Mutating an antibody Fv against a Streptomyces acyl carrier protein

The binder covers a mostly helical surface of an acyl carrier protein from Streptomyces, made up of the N-terminal stretch and part of a helix farther along the chain. Hydrophobic side chains lie among polar and charged ones here.

Target sequence: MNSNLIRILHTGLNVTQESLQPDATLADLGFDSLALVELSMLLKEQAQIDISDTDLHQAGTLGAINGLVEQKLAEQ

Starting Fv: VH: EVQLVESGGGLVQPGGSLRLSCAASGFTLSLYYMHWVRQAPGKGLEWVASIYSYRNNTSYADSVKGRFTISADTSKNTAYLQMNSLRAEDTAVYYCARETVLWDSSGSYASFVFAYWGQGTLVTVSS VL: DIQMTQSPSSLSASVGDRVTITCRASQSISNFLAWYQQKPGKAPKLLIYSASSLQSGVPSRFSGSRSGTDFTLTISSLQPEDFATYYCQQLYDTPYTFGQGTKVEIK

The two are predicted to dock like this:
């Protein structure tokens, strides 16, 4: 998985190391809608990756979110 | 390449103060937890403090709480350890380290560890 | 605070020996344990992370294992460059405590 995404989740959003698995759901990560807005903001500010909180919600798992991140990086 | 360079060590009297610097290059310091770890001569390693300067989240070992302050200046890409009310037992080599994500062989499990260290700066507290 | 009890404090061994060093955590730390090698005058070097994962560039003769709160570093065939001091560190919660160290010396 992308190292900037994982660092942002753990360091920036206090996601536990144990929860950082590809099949982890948003509930497993402890994410509500506010956490997804914050993830979207941190991805933009720290990694220059522009993914909306709506797209993050629809992805539903960490693996799918990572897929969005990798797709955005490939488009740059 | 990631580099960390500590400076500011020296000889100081008990009760005195010193400020250590950890100059970072090859990465943006504010995006990572930075740590200070010390080692008294002939002794083991002791974690001292950490900072995530993007949010100013700090933690301290009990042995230094109230006397040491960890901080960072993002414009200089540098972390600091302000050491006040120094005691003989604070005599040590002080290392800074960057917290780093590493992956297991499957690439699915992440760990956050101290993979990058500076070479250290010696602080001697002696009368 | 989580205490890390490392043993032995020192050992003497010959080149080619199998060496085993242990750390016990005072509570569960899951697999959040690292092993470091340190030579005199140098910073610690990460060997093992997540209890059993080998850091890039570290020889395969080094391995780590976990059984509950007991963690083991093994060197399968000691080499001349392996004479050093070894530390475990728990990375579960602050303060991120280290074991007391194990000095591995030439017999």
């Amino acid at each position: 998985m992308n190292s900037n995404l994982i660092r942002i989740l753990h360091t920036g959003l206090n996601v536990t190391q144990e929860s950082l698995q590809p099949d982890a759901t948003l509930a497993d990560l402890g994410f509500d809608s506010l956490a997804l807005v914050e993830l979207s903001m941190l991805l933009k500010e720290q990694a220059q990756i522009d993914i909306s909180d709506t797209d993050l919600h629809q992805a539903g798992t960490l693996g799918a979110i990572n897929g969005l991140v990798e797709q955005k990086l490939a488009e740059q | 390449e990631v580099q960390l360079v500590e400076s500011g060590g020296g000889l100081v009297q008990p009760g005195g103060s010193l400020r250590l610097s950890c100059a970072a290059s090859g990465f943006t310091l504010s995006l990572y937890y930075m740590h200070w770890v010390r080692q008294a001569p002939g002794k083991g390693l002791e974690w001292v403090a950490s900072i995530y300067s993007y949010r100013n989240n700090t933690s301290y070992a009990d042995s230094v709480k109230g006397r040491f302050t960890i901080s960072a200046d993002t414009s200089k890409n540098t972390a600091y350890l302000q050491m006040n009310s120094l005691r003989a037992e604070d005599t040590a080599v002080y290392y800074c380290a960057r917290e780093t994500v590493l992956w297991d062989s499957s690439g699915s499990y992440a760990s956050f560890v101290f993979a990058y260290w500076g070479q250290g700066t010696l602080v001697t507290v002696s009368s | 605070d989580i205490q890390m009890t490392q043993s032995p404090s020192s050992l003497s061994a010959s080149v080619g020996d199998r060496v085993t060093i242990t750390c016990r955590a005072s509570q569960s730390i899951s697999n959040f344990l690292a092993w470091y090698q340190q030579k005199p005058g140098k910073a610690p070097k990460l060997l093992i992370y997540s209890a059993s994962s080998l850091q890039s560039g570290v020889p395969s003769r080094f391995s780590g294992s976990r059984s509950g709160t007991d963690f083991t570093l093994t060197i399968s065939s000691l080499q001349p460059e392996d004479f050093a001091t070894y530390y475990c560190q728990q990375l579960y919660d602050t303060p991120y405590t280290f074991g007391q160290g194990t000095k591995v010396e030439i017999k």

All structures and binding effects described here are computed, not measured. Binder residues carry H: or L: for the heavy or light chain, while target residues have no prefix, and numbering runs sequentially along each chain rather than following an antibody scheme. Each variant is made from, and compared with, the best design so far, called the template.

The first variant combines H:Ala110Tyr and H:Phe112Thr in CDR-H3, and there is reason to expect that it makes binding weaker. In the template, H:Ala110 only grazes Ile6 and Gln17, whereas H:Phe112 nestles among Ile6, Arg7, His10, Gln17 and Leu20 and makes a backbone hydrogen bond to Gln17. The variant cannot be placed reliably on the target. Threonine may be too small to replace the ring, or tyrosine too large for the alanine's space. The starting design remains the template.

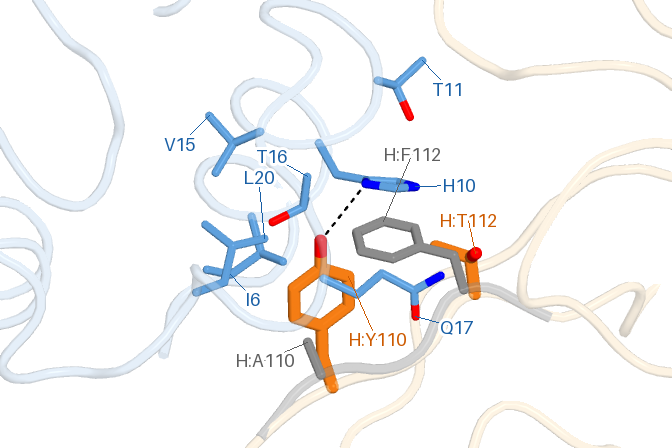
H:Phe112Thr and H:Ala110Tyr, with old side chains in gray, new ones in orange and target residues, including Ile6, His10, Gln17 and Leu20, in blue. Each close-up shows one of several predicted models, with close polar atoms joined by dashes; the discussion ignores those that don't recur across predictions.

Relative to the template, H:Arg55Pro in CDR-H2 with L:Ser30Phe in CDR-L1 makes the predicted interaction much weaker. H:Arg55 lies at the fringe of Gly12, Glu38 and Leu42, and L:Ser30 hydrogen-bonds to Glu18. No dependable pose emerges for the variant, but proline may distort its loop, and a phenylalanine side chain cannot supply the serine's hydrogen bond. Neither mutation is kept.

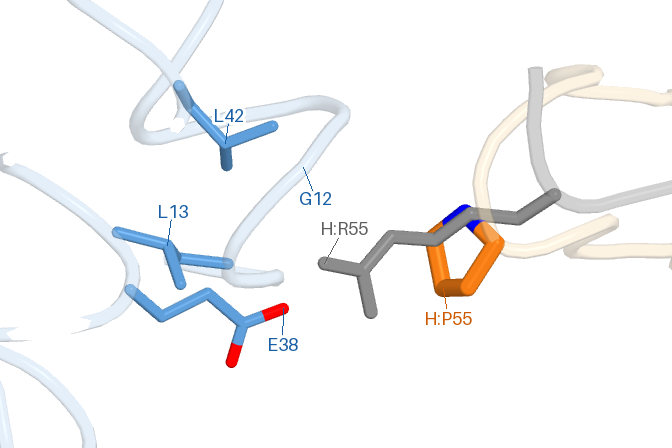
H:Arg55Pro beside Gly12, Leu13, Glu38 and Leu42.

Introduced into CDR-H1, H:Tyr33Ser gives a predicted affinity that is roughly conserved. The tyrosine rests against Thr11, which the shorter serine hardly reaches, while H:Arg55 gains a hydrogen bond to the Gly12 backbone. The ring's contact may be minor, or the new bond may offset its loss. The template is unchanged.

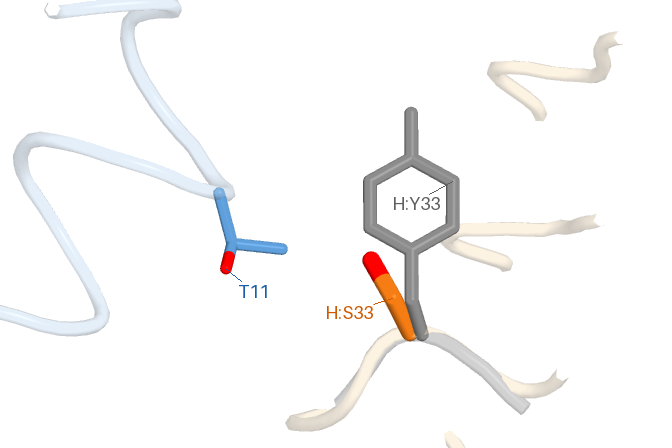
H:Tyr33Ser next to Thr11.

There is reason to expect that H:Tyr32Gln in CDR-H1, together with H:Phe112Lys, makes binding much weaker. These mutations remove a ring that leans on Arg7 and the ring seated between Ile6, His10 and Leu20. The new contacts are uncertain, although putting a charged lysine in a partly hydrophobic site beside Arg7 is plausibly costly. Both mutations are dropped.

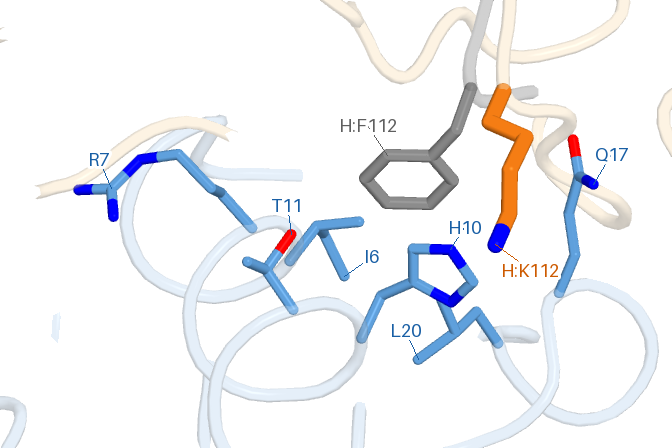
H:Phe112Lys, with the variant overlaid on the template's pose, among Ile6, Arg7, His10, Gln17 and Leu20.

Relative to the template, H:Tyr32Gly makes the modelled interaction neither stronger nor weaker. Glycine only skims Arg7 and Thr11, and H:Trp103 loses its hydrogen bond to Ser3. The tyrosine's contact with Arg7 thus looks dispensable, which points toward H:Lys112 as the likelier problem in the previous variant. The template keeps its tyrosine.

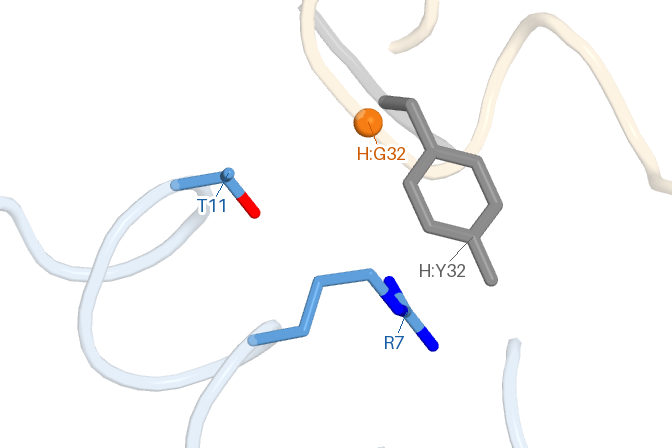
H:Tyr32Gly near Arg7 and Thr11.

Introduced together, H:Ser111Thr in CDR-H3 and L:Asp93Ser in CDR-L3 leave the computed affinity about the same. Threonine retains a hydroxyl group and, like the serine, hydrogen-bonds to Gln17. Neither L:Asp93 nor its replacement engages the target consistently. H:Val101 picks up contact with Ile6 without evident benefit, and the template stands.

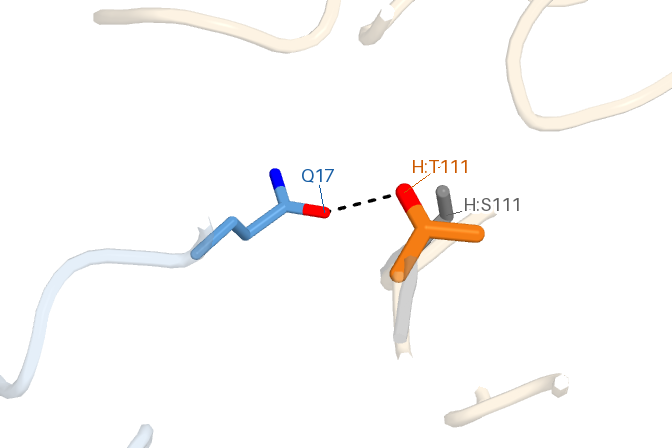
H:Ser111Thr beside Gln17.

There is reason to expect that H:Leu31Ile in CDR-H1 with H:Tyr52Gly in CDR-H2 makes binding neither stronger nor weaker. Isoleucine still lies against Arg7 and Gln46, though the backbone hydrogen bond moves from Arg7 to Thr11. Glycine gives up the tyrosine's contacts with Thr11, Gly12 and Gln46. Nearby, H:Tyr33 now meets His10 and hydrogen-bonds to Asn14, while H:Tyr54 reaches Gly12 and loses its bond to Glu45. These shifts may balance out, and the variant is not adopted.

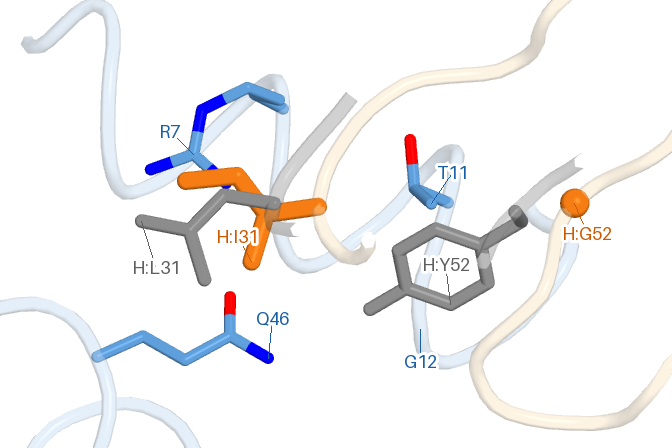
H:Leu31Ile and H:Tyr52Gly with Arg7, Thr11, Gly12 and Gln46.

Relative to the template, H:Leu31Glu with H:Ala110Pro makes the predicted interaction much stronger. Glutamate preserves the backbone hydrogen bond to Arg7 and the contact with Gln46, and adds a salt bridge to Arg7 that neither leucine nor isoleucine can form. Proline settles against Ile6 and Leu20, where alanine offers little surface, and may also stiffen CDR-H3. H:Arg55 gains a hydrogen bond to the Gly12 backbone too. Charge pairing and hydrophobic fit could each contribute, but their shares cannot be separated. This variant becomes the template.

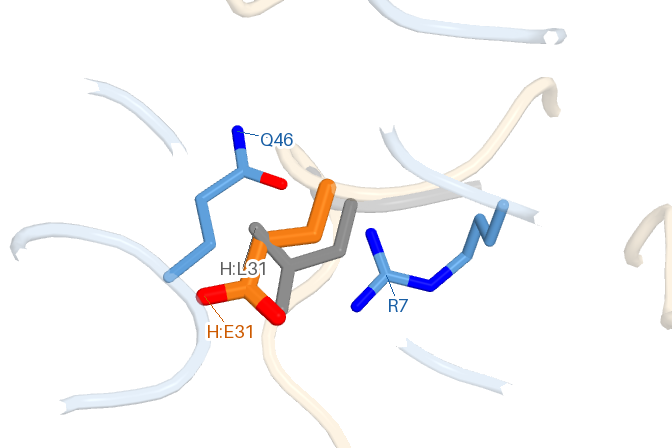
H:Leu31Glu beside Arg7 and Gln46.

Introduced into CDR-H3, H:Trp103Phe gives an improved predicted affinity. Tryptophan touches Met1 and Ile6 and hydrogen-bonds to Ser3. Phenylalanine forgoes that bond but lies along Met1, Asn2, Ser3 and Ile6. The smaller ring seems to let the loop sit closer, since H:Gly107 now forms a backbone-to-backbone hydrogen bond with Met1, and H:Ser108 and H:Tyr109 reach Pro22. The mutation is carried forward.

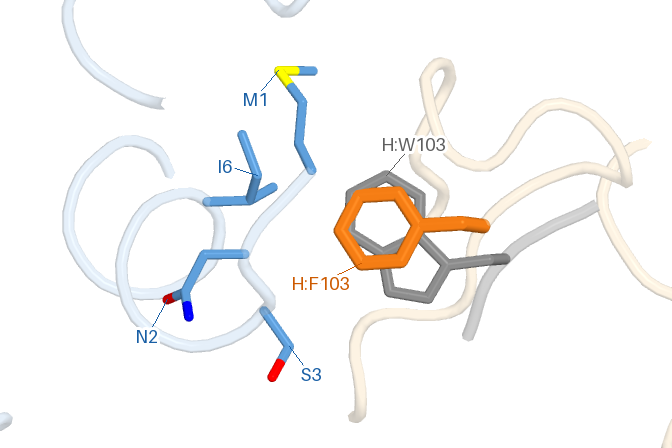
H:Trp103Phe with Met1, Asn2, Ser3 and Ile6.

There is reason to expect that H:Tyr109Trp, in the same loop, makes binding weaker. Tyrosine spans Gln21 and Pro22, whereas tryptophan holds only Gln21, and H:Phe112 loses contact with Arg7. The bulkier ring probably disturbs how the loop sits, so the tyrosine stays.

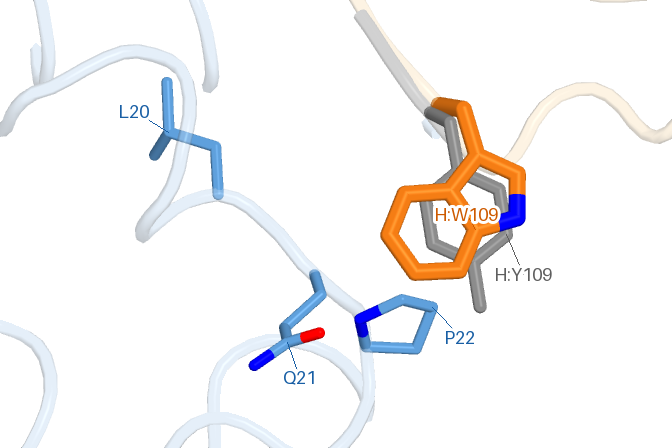
H:Tyr109Trp near Leu20, Gln21 and Pro22.

Relative to the template, H:Arg55Ile with H:Phe112Thr makes the computed interaction much weaker. In this template, H:Arg55 hydrogen-bonds to the Gly12 backbone and forms a salt bridge with Glu38, which uncharged isoleucine cannot do. Threonine again removes the ring from its site by Ile6 and His10. No variant lacking H:Phe112 has yielded a trustworthy pose, which suggests an anchoring role, although each carries a second mutation. The template is retained.

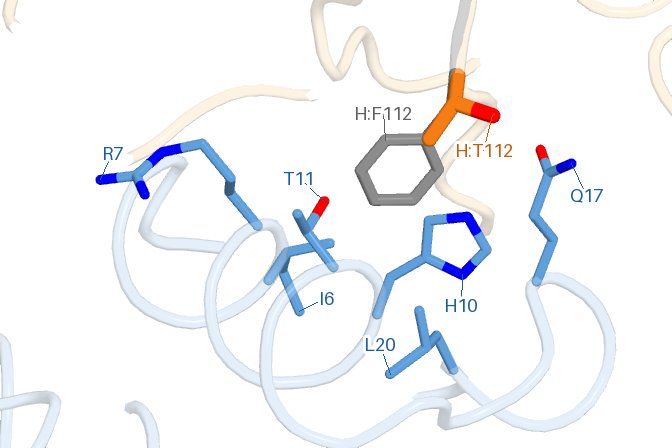
H:Phe112Thr, with the variant overlaid on the template's pose, among Ile6, Arg7, His10, Gln17 and Leu20.

Introduced into CDR-H3, H:Gly107Met and H:Pro110Met give a predicted affinity that is severely compromised. H:Met110 still covers Ile6 and Leu20, but H:Met107 loses the glycine's backbone bond to Met1. H:Ser108 also comes away from Pro22, and H:Tyr109 from Gln21 and Pro22. Glycine permits unusual backbone angles and proline restricts them, so replacing both may undo the loop's shape. Neither change is kept.

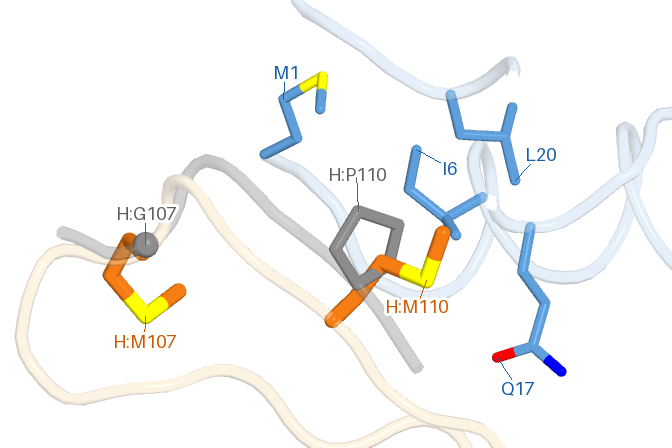
H:Pro110Met and H:Gly107Met with Met1, Ile6, Gln17 and Leu20.

There is reason to expect that H:Tyr33Ser, now paired with L:Ser30Tyr, makes binding weaker. H:Ser33 again scarcely reaches Thr11, and L:Tyr30 finds no lasting partner where the serine brushes Glu18. H:Tyr52 slips off Thr11 and Gly12, while H:Tyr54 trades its bond to Glu45 for a backbone bond with Thr11 and contact with Gly12. The earlier tolerance of H:Tyr33Ser casts suspicion on L:Tyr30, but the template has since changed, so the cause is unresolved. The variant is set aside.

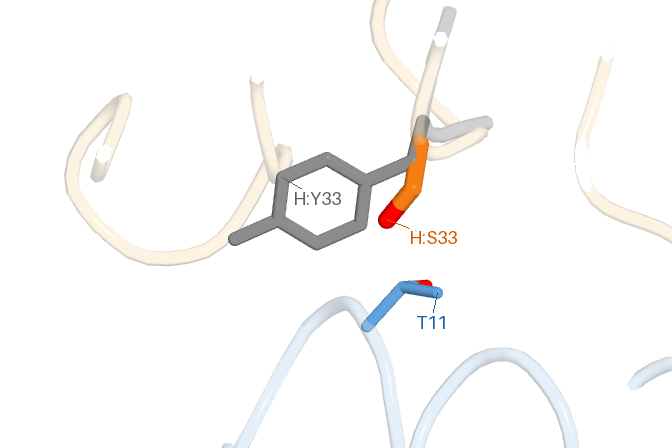
H:Tyr33Ser shown with Thr11.

Relative to the template, H:Arg55Lys with L:Leu91Asn, the latter in CDR-L3, makes the predicted interaction stronger. Lysine reproduces the arginine's bonds to Gly12 and Glu38. Asparagine keeps the leucine's backbone hydrogen bond to Gln17 and adds one through its amide side chain, a natural match for glutamine. That is a plausible source of the gain, though neither mutation is tested alone. H:Val101 loses contact with Ile6 and H:Phe112 with Leu20, yet both mutations enter the template.

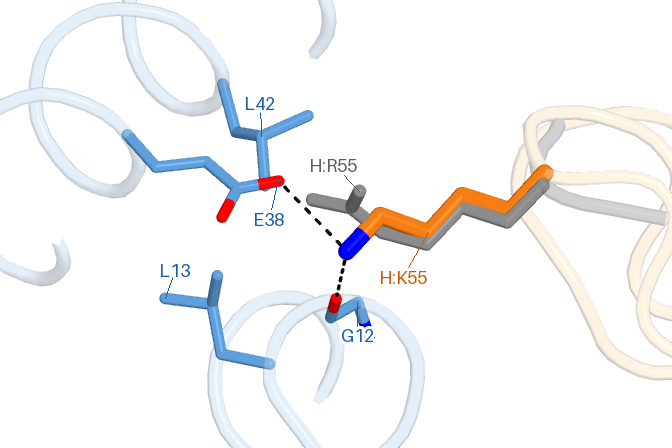
H:Arg55Lys beside Gly12, Leu13, Glu38 and Leu42.

Introduced into this template, H:Phe103Leu gives a lower modelled affinity. Phenylalanine covers Met1, Ser3 and Ile6, but leucine reaches only Met1. Although H:Val101 gains contact with Ile6 and Arg7, and H:Phe112 with Leu20, the H:Glu31 salt bridge disappears, H:Phe112 leaves Arg7 and L:Phe32 leaves Glu18. Taken with the tryptophan result, this suggests that a single flat ring suits the site. The phenylalanine stays.

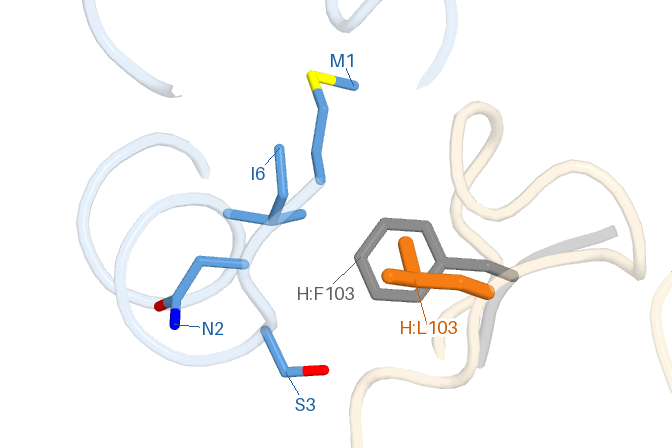
H:Phe103Leu with Met1, Asn2, Ser3 and Ile6.

There is reason to expect that H:Lys55Arg, combined with H:Ser108Gly in CDR-H3, makes binding weaker. Arginine keeps the bond to Gly12 but here misses Glu38, although it forms that salt bridge in an earlier template. H:Gly108 gives up the serine's contact with Pro22 and only brushes Met1, and H:Gly107 loses its bond to Met1. A more flexible loop may therefore matter as much as the exchange of basic residues. The template is kept.

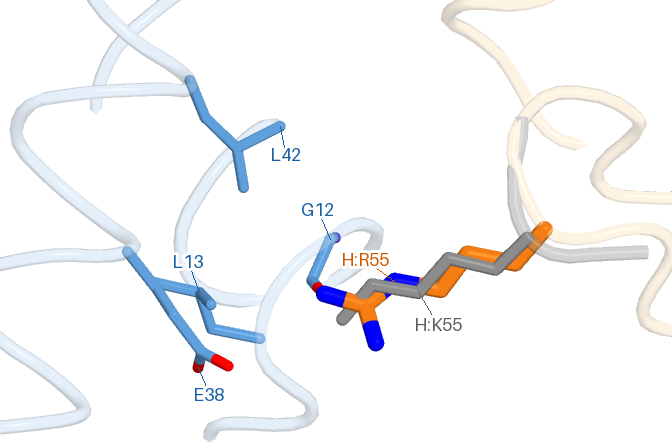
H:Lys55Arg beside Gly12, Leu13, Glu38 and Leu42.

The best design overall carries H:Leu31Glu, H:Arg55Lys, H:Trp103Phe, H:Ala110Pro and L:Leu91Asn. Its interface is modelled with confidence, and it is predicted to bind far better than the starting Fv.

Final sequence: VH: EVQLVESGGGLVQPGGSLRLSCAASGFTLSEYYMHWVRQAPGKGLEWVASIYSYKNNTSYADSVKGRFTISADTSKNTAYLQMNSLRAEDTAVYYCARETVLFDSSGSYPSFVFAYWGQGTLVTVSS VL: DIQMTQSPSSLSASVGDRVTITCRASQSISNFLAWYQQKPGKAPKLLIYSASSLQSGVPSRFSGSRSGTDFTLTISSLQPEDFATYYCQQNYDTPYTFGQGTKVEIK

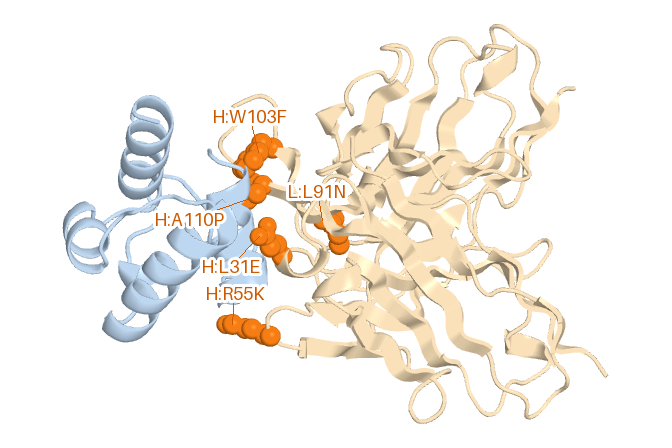
The whole final complex, with the target in pale blue, the binder in pale orange and the side chains that differ from the start as orange spheres.

For this target, the predictions favor a CDR-H3 fitted closely around Ile6, with a phenyl ring at H:112, another at H:103 and a compact proline at H:110. They favor keeping H:Gly107, H:Ser108 and H:Tyr109, which lay the loop against Met1, Gln21 and Pro22. Around that core, the preferred design offers an acid at H:31 for Arg7, a base at H:55 for Glu38 and an amide at L:91 for Gln17, though these, like the proline, are supported only by paired mutations. H:32, H:33 and H:52 appear more forgiving, at least in the starting design. The changes to avoid are tryptophan at H:103 or H:109 and leucine at H:103 and, less certainly, small or charged residues at H:112, nonpolar residues at H:55, aromatic residues at L:30 and substitutions likely to loosen or reshape CDR-H3.